# Fitting a minibinder to a killer suppression protein

An arginine stood out from a helix at the heart of our site, offering a charged tip for hydrogen bonds and a long stem to pack against. It belonged to our target, a killer suppression protein from Candidatus Falkowbacteria, or possibly one domain of it.

The target sequence: MEIHYTKKALKKMCPDWQCIRSFGDLIGRITLRRIIELKAAACLEDLKNAPGRHEELKGDRRLQLSCRLDASRRLIYTPFGNPSDYIENNGLVWKKVNAVEIIEAVNYHQE

The starting 81-residue minibinder: MKEYTIQAVLLQDGRLYFFVQPTGDDDKLVAFYDAKTDDEKLFGDLSDRAQAQILAAFRKLAAEARAAGKNILIGTVTTDD

Computed backbone of the complex, before any changes:
């Protein structure tokens, strides 16, 4: 699918080799793997049973999604485009999400 | 013996990537390969035999992905580690 980046994410993750500079060999290549998997998918529905445990976030990050980089690190992204195209009954329709915006990598080891 | 899951990803521009993880362990990466740049990384203590078995599995999976016309294809390989 189509991949967009926030300005912050663009600096850290684009082009592909930038992930390795930003996050090191292991985490950088896992981050790149997640981005490549998003690129290869036609829509989010293709990722429901894929590696990376893609899931919808709750609370302050509602309608954002995450996937795993390791035990504590996540890649955060959101659907890109008009919300009326992918939100129905106040919920995200994965089959209708065919573009995403990568926001950031986060680490949940904070206190 | 150890079992690994191999994922081949073929992008629309013809870029082919391989990712290898222990089967059932989604947040591990044992091997990475970018076929266009020949960029290969190994992250586990793999014997030469296990590396050769994994590389042979890459080629088989790549041929299957191209023949099936699939963007993502998953296979397994068992090594003698």
């Amino acid at each position: 699918m189509e991949i967009h980046y926030t300005k912050k994410a663009l600096k850290k993750m684009c082009p592909d080799w930038q992930c390795i500079r930003s996050f090191g060999d292991l985490i950088g290549r896992i981050t790149l793997r997640r981005i490549i998997e998003l690129k290869a998918a036609a829509c989010l529905e293709d990722l429901k049973n894929a590696p990376g445990r893609h899931e919808e976030l709750k609370g302050d990050r509602r309608l954002q999604l995450s996937c795993r980089l390791d035990a504590s690190r996540r890649l955060i992204y959101t659907p890109f485009g008009n919300p009326s195209d992918y939100i129905e009954n106040n919920g995200l329709v994965w089959k209708k999400v065919n573009a995403v915006e990568i926001i950031e990598a986060v680490n949940y080891h904070q206190e | 013996m150890k079992e690994y899951t191999i994922q081949a990803v073929l992008l629309q521009d013809g870029r082919l990537y391989f990712f290898v993880q222990p089967t059932g362990d989604d947040d591990k990466l044992v091997a990475f390969y970018d076929a266009k740049t020949d960029d290969e990384k190994l992250f586990g203590d793999l014997s030469d035999r296990a590396q050769a078995q994994i590389l042979a599995a890459f080629r088989k999976l790549a041929a299957e992905a191209r023949a099936a016309g699939k963007n993502i294809l998953i296979g397994t390989v068992t090594t003698d580690d």

Every structure and binding effect here was predicted, and none was measured. A script made each mutant from the current lead, the best design up to that point. Replaced residues always belong to the binder, and the partners they touched to the target.

## 1. L11G/D26W/D27E/F43G

Leu11 rested on Lys39 and Ala40, and Phe43 on Asp25, Leu26 and Arg29. In a loop, Asp26 touched Arg34, Pro51 and Arg53, while Asp27 met Arg68, Asp70 and Ala71. If I had to sum up the prediction for these replacements, it'd be far worse. No reliable pose emerged, perhaps because the glycines removed packing and loosened their strands.

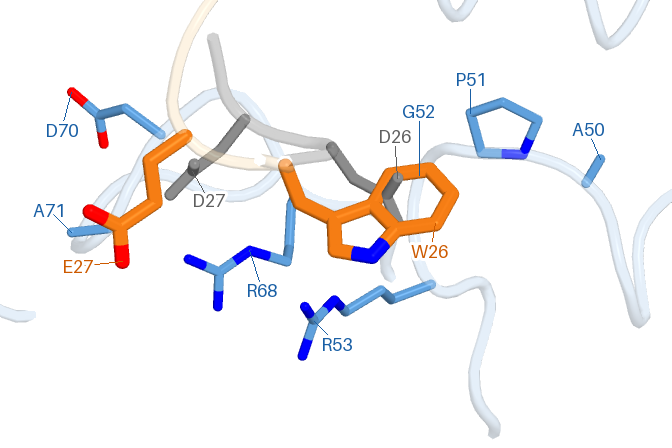
D26W and D27E, laid onto the earlier pose near target Pro51, Arg53 and Arg68, with old side chains gray, new ones orange and target residues blue. Only one of the repeated predictions is pictured each time, with dashes for its possible hydrogen bonds; a bond that most other predictions lack is treated as absent in the text.

## 2. F32M/I74Y

Phe32 lay against Arg29 and Leu32; Ile74 had no steady partner. Per the model, F32M/I74Y probably boosted affinity, and it became the current lead. Met32 kept both contacts and Tyr74 reached Pro51, although binder Asp26 lost its salt bridge to Arg53. Aromatic rings stack well on proline, a plausible gain, but neither replacement was tested alone.

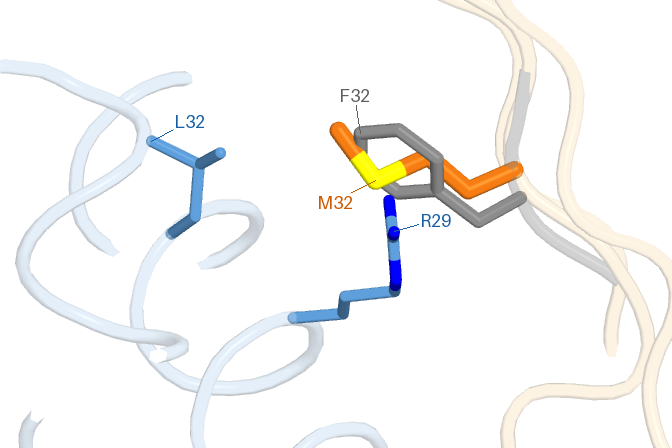
F32M beside target Arg29 and Leu32.

## 3. F19P/K41D

Phe19 covered Arg33 and Ile36, while Lys41 paired with Asp25 and leaned on Arg29. The F19P/K41D mutant was predicted to bind far less tightly than the current lead. Its pose was uncertain. Proline can disrupt a strand, and Asp41 might have repelled the target's Asp25.

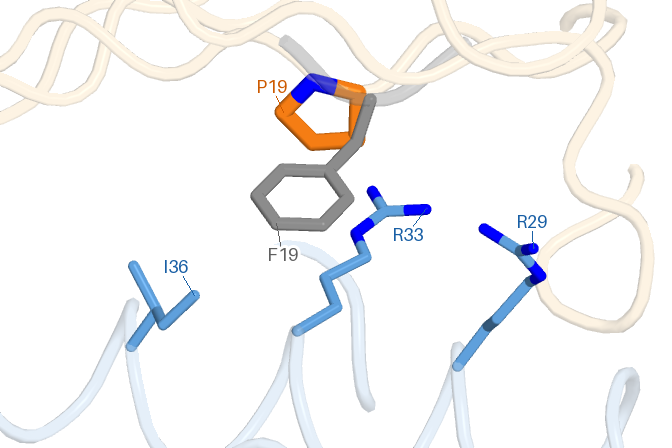
F19P with target Arg29, Arg33 and Ile36.

## 4. Q7H/K41P

Gln7 hydrogen-bonded to Arg33 and Glu37, and Lys41 still met Asp25 and Arg29. The computed affinity of Q7H/K41P trailed that of the current lead. His7 held Arg33 and touched Pro51 but let go of Glu37; Pro41 held nothing steadily. Binder Arg15 also lost its salt bridge to target Asp16. These polar losses may explain the decline.

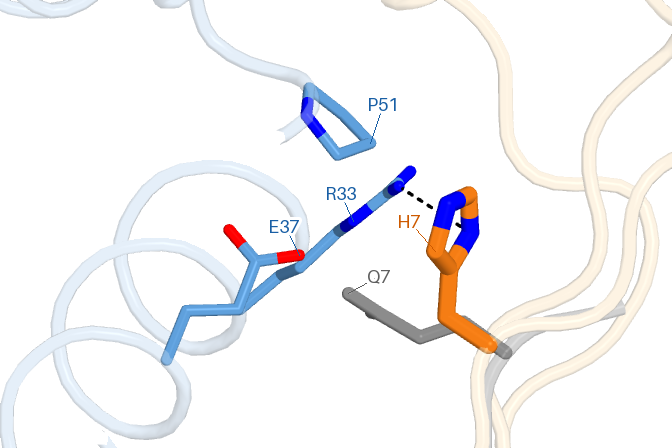
Q7H among target Arg33, Glu37 and Pro51.

## 5. L11R/F19Y

Here we examined Leu11, on Lys39 and Ala40, together with Phe19, on Arg33 and Ile36. Predicted binding was greatly diminished by L11R/F19Y. The complex could not be placed with confidence. Arginine may have been repelled by the target's Lys39, and tyrosine's hydroxyl may have been costly to bury.

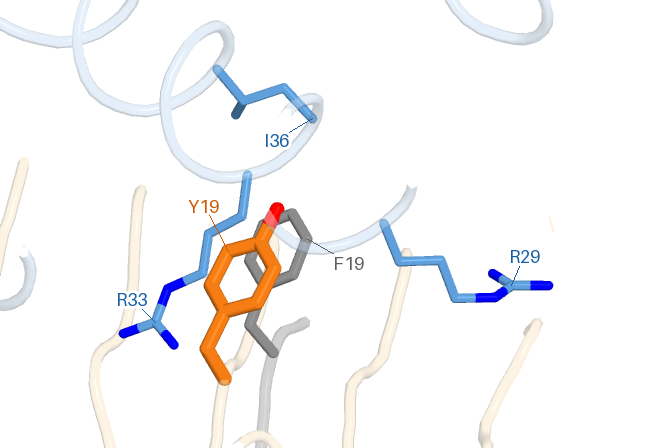
F19Y near target Arg29, Arg33 and Ile36.

## 6. D26W/L29P

Asp26 touched Pro51 and bonded through its backbone to Arg34; Leu29 lay on Arg29 and Ile30. D26W/L29P was expected to render the binder far less potent at binding. Trp26 kept only Pro51, Pro29 met Leu26 and Ile30, and binder Met32 slipped off Arg29. Proline may have reshaped the loop, uncovering that arginine.

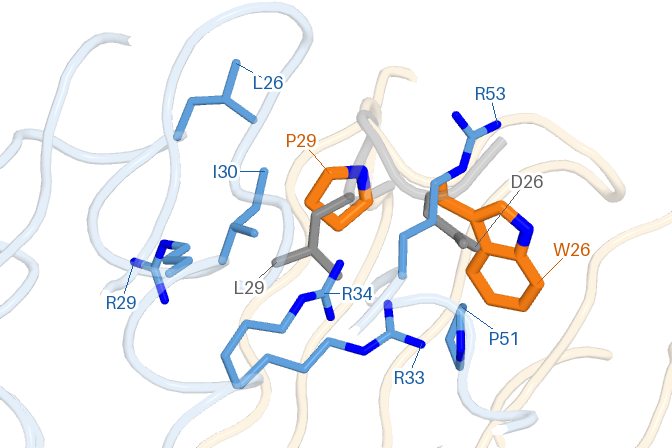
D26W and L29P near target Leu26, Arg29, Ile30 and Pro51.

## 7. F19H/Q21G

Phe19 sat on Arg33 and Ile36, and Gln21 hydrogen-bonded to the same arginine. My summary of the forecast for F19H/Q21G would be much worse. No convincing pose remained. A smaller, polar ring and a missing side chain plausibly weakened the hold on Arg33 from both directions.

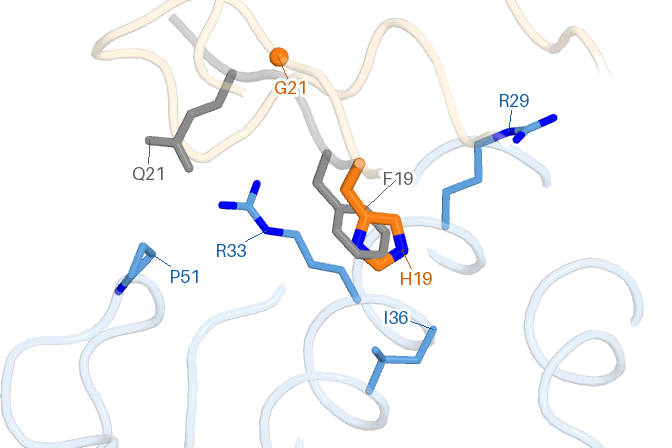
F19H and Q21G around target Arg33 and Ile36.

## 8. F19D/K41R

Again the old contacts were Phe19 with Arg33 and Ile36, and Lys41 with Asp25 and Arg29. According to the model, F19D/K41R probably lowered affinity sharply. The binder found no dependable position. Aspartate could in principle pair with Arg33, but it would be a poor cover for hydrophobic Ile36.

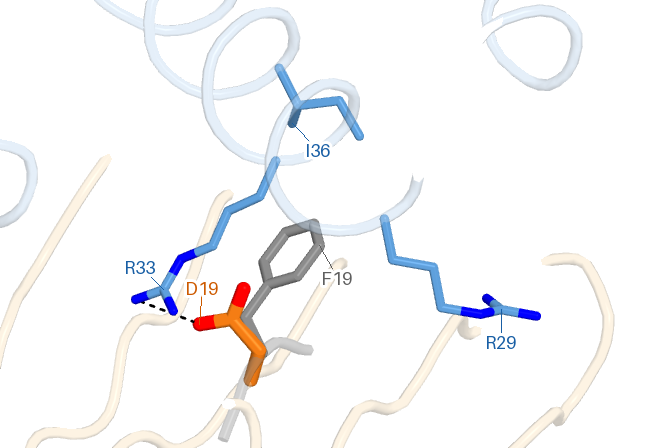
F19D facing target Arg33 and Ile36.

## 9. V9Y/R15K

Val9 touched Ile36, and Arg15 formed a salt bridge with Asp16. As modelled, V9Y/R15K may well have bound less tightly than the current lead. Tyr9 spread across Ile36, Glu37 and Ala40, taking a hydrogen bond to Glu37 that binder Gln7 gave up. Lys15 lost Asp16. The larger ring seemingly gained contacts at its neighbor's expense.

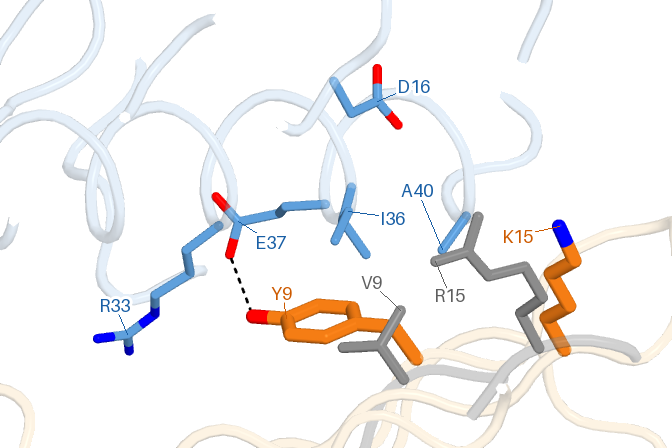
V9Y and R15K with target Asp16, Ile36, Glu37 and Ala40.

## 10. Q7V/D26W

Gln7 linked Arg33 and Glu37, while Asp26 met Arg34 and Pro51. The predicted affinity of Q7V/D26W fell far behind the current lead's. Trp26 kept its predecessor's contacts and added Arg53, but Val7 only grazed the target. Valine's side chain cannot hydrogen-bond, making it the likelier culprit.

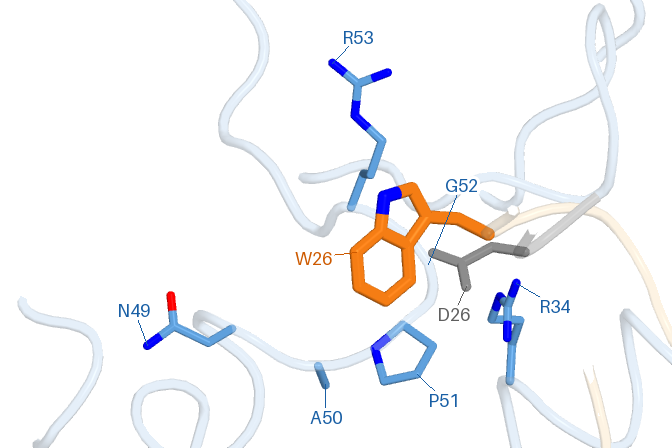
D26W near target Arg34, Pro51 and Arg53.

## 11. K41W/F43L

Next came Lys41, against Asp25 and Arg29, and Phe43, against Asp25, Leu26 and Arg29. Computed binding was enhanced by K41W/F43L, which became the current lead. Trp41 lay on Asp25 and Arg29 and hydrogen-bonded to the aspartate. Leu43 made no steady contact, and binder Arg15 lost Asp16. A broad, uncharged ring may have suited Arg29 better than a positive lysine did, though the replacements were never separated.

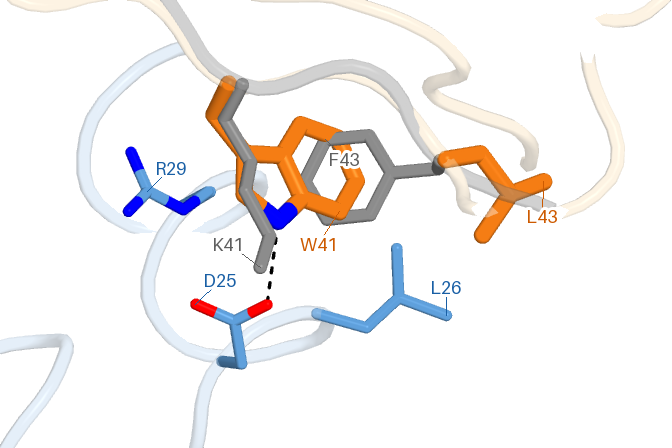
K41W and F43L beside target Asp25, Leu26 and Arg29.

## 12. Q21N/D26W/K28E/A31L

Gln21 bonded to Arg33, Asp26 met Arg34 and Pro51, Lys28 brushed Arg33, and Ala31 had no steady partner. These replacements were predicted to make the binder more potent at binding, and all went into the current lead. Asn21 kept its hydrogen bond, and Trp26 lay against Arg33 and Pro51. Glu28 merely skimmed the target, Leu31 stayed clear, and binder Trp41 lost its hydrogen bond to Asp25.

Stacking on arginine may have helped, as might more negative charge near this basic surface. But D26W had also appeared in three much poorer mutants, so its own contribution remained unresolved.

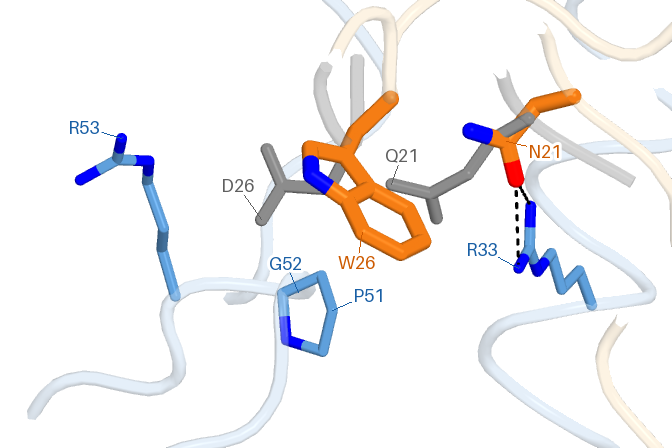
D26W and Q21N around target Arg33 and Pro51.

## 13. F19W/N71G

Phe19 covered Arg33 and Ile36; Asn71 touched Ala40 and hydrogen-bonded to its backbone. Put briefly, the prediction for F19W/N71G was far worse. Trp19 retained both partners, but binder Trp26 came off Arg33, and Gly71 hardly reached Ala40. Crowding at the arginine or the missing hydrogen bond could have been responsible.

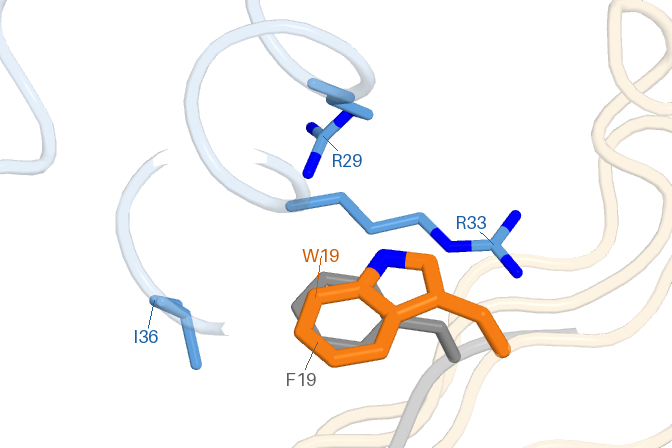
F19W against target Arg33 and Ile36.

## 14. L11D/D27R/M32V/W41L

Leu11 met Lys39 and Ala40, and Asp27 paired with Arg68 and touched Asp70. Met32 and Trp41 shared Arg29, with Trp41 also on Asp25. Per the model, this mutant probably cut affinity severely. None of the new side chains held a steady contact. Shorter residues likely fell short of their partners, while Arg27 brought positive charge toward target Arg68.

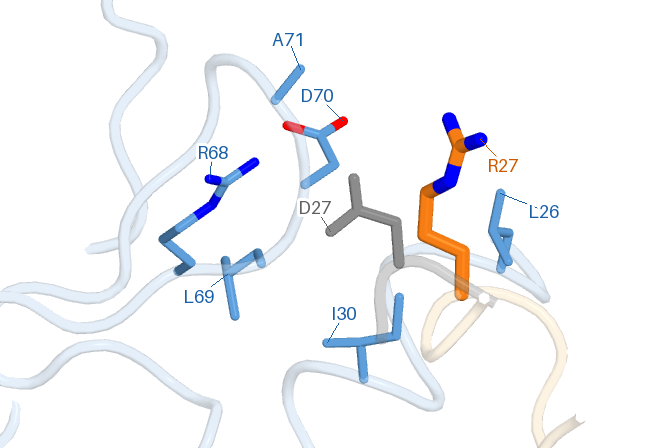
D27R near target Arg68, Asp70 and Ala71.

## 15. L11R/F19Y/D27L/Y74I

Leu11 touched Lys39 and Ala40; Phe19, Arg33 and Ile36; Asp27, Arg68 and Asp70; and Tyr74, Pro51. This mutant was expected to bind far less tightly than the current lead. No trustworthy pose was found. L11R/F19Y had already had that effect in an earlier background, so the other replacements could not be judged.

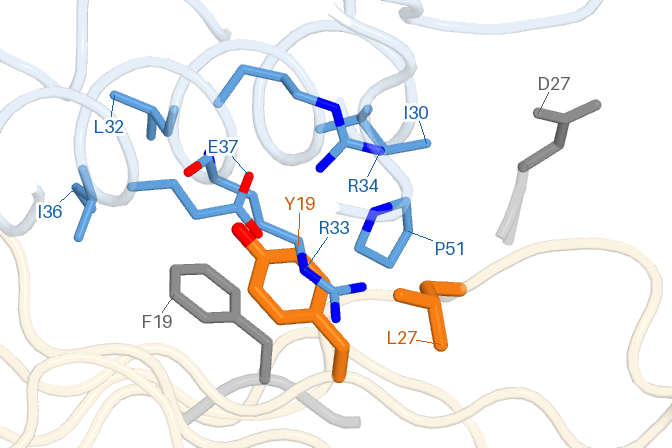
D27L and F19Y, laid onto the earlier pose, with target Ile30, Arg33, Arg34 and Ile36.

## 16. L29Y/L43F

Leu29 rested on Arg29, and Leu43 just brushed Asp25 and Leu26. The modelled affinity of L29Y/L43F trailed the current lead's by a wide margin. Tyr29 kept Arg29 and added Ile30, while the restored Phe43 found no steady partner. Binder Arg15 came near like-charged Lys39, but the contacts did not readily explain so large a drop.

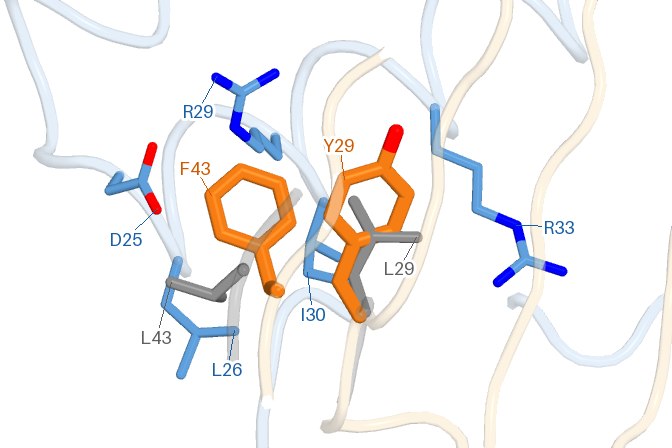
L29Y and L43F with target Asp25, Leu26, Arg29 and Ile30.

## 17. E28K/L29K

Here the old residues were Glu28, which skimmed Leu26, Ile30 and Arg33, and Leu29, which lay on Arg29. Predicted binding was strongly diminished by E28K/L29K. Lys29 formed a salt bridge with Asp25, but both it and binder Trp41 lost their packing on Arg29. That loss, with added positive charge near the arginines, probably outweighed the new bridge.

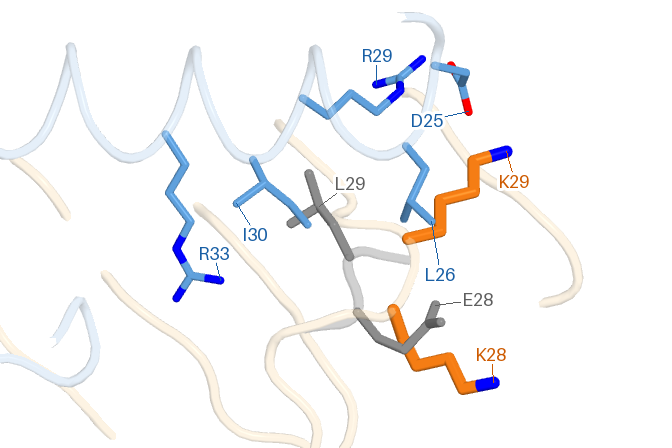
L29K and E28K near target Asp25, Arg29 and Arg33.

## 18. L11I/N21F

Leu11 touched Lys39 and Ala40, and Asn21 hydrogen-bonded to Arg33. L11I/N21F was predicted to leave the binder about equally potent at binding, and the current lead stayed. Ile11 kept both partners, and Phe21 packed against Arg33. Binder Trp26 traded its packing on Arg33 for a backbone hydrogen bond, and binder Asp27 gained a salt bridge to Arg34. Gains and losses may have balanced.

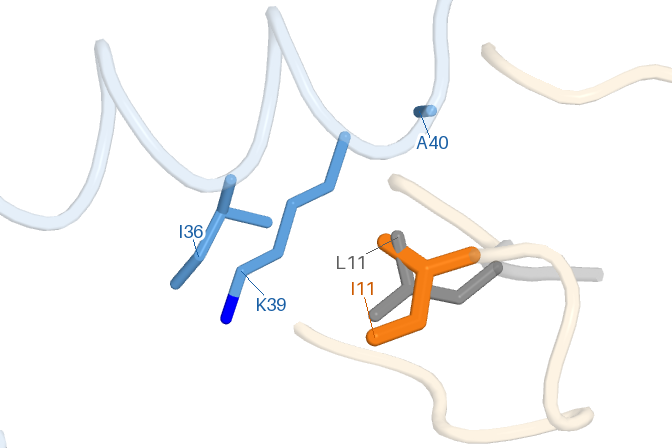
L11I beside target Ile36, Lys39 and Ala40.

## What the target wanted

The best design was mutant 12, carrying Q21N/D26W/K28E/A31L/F32M/K41W/F43L/I74Y. It was predicted to bind far better than the start, with a confidently modelled interface.

Its sequence: MKEYTIQAVLLQDGRLYFFVNPTGDWDELVLMYDAKTDDEWLLGDLSDRAQAQILAAFRKLAAEARAAGKNILYGTVTTDD

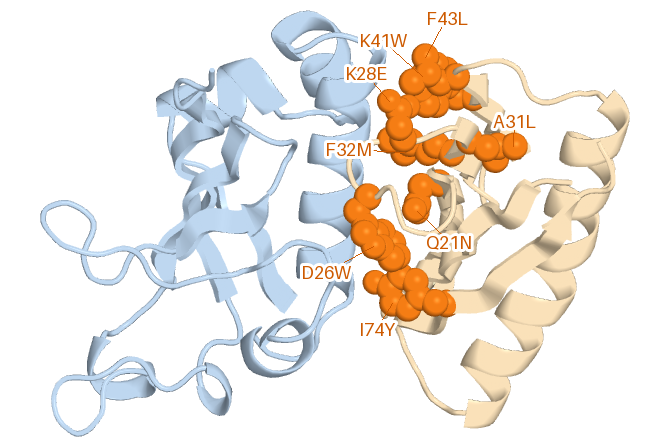
The final complex, with the target pale blue, the binder pale orange and side chains that differ from the start as orange spheres.

Replacements always came in groups, so every lesson here is an inference. The predictions favored surrounding the target's Arg33 with hydrogen bonds from binder Gln7 and Asn21 and rings from Phe19 and Trp26, although a ring at position 21 also seemed acceptable. Gln7 reached Glu37 as well. Every mutant that replaced Phe19 fared far worse.

They also favored uncharged packing on the target's Arg29, from binder Leu29, Met32 and Trp41. Binder Val9 and Tyr17 joined Phe19 on Ile36, while leucine or isoleucine at position 11 covered Lys39 and Ala40. At the edges, binder Asn71 and Ile72 held Ala40, Tyr74 lay on Pro51, and acidic Asp27 paired with Arg68.

The predictions argued against proline or glycine at contact positions, against charge at binder positions 11 and 19, and against new positive residues in the loop facing the target's arginines.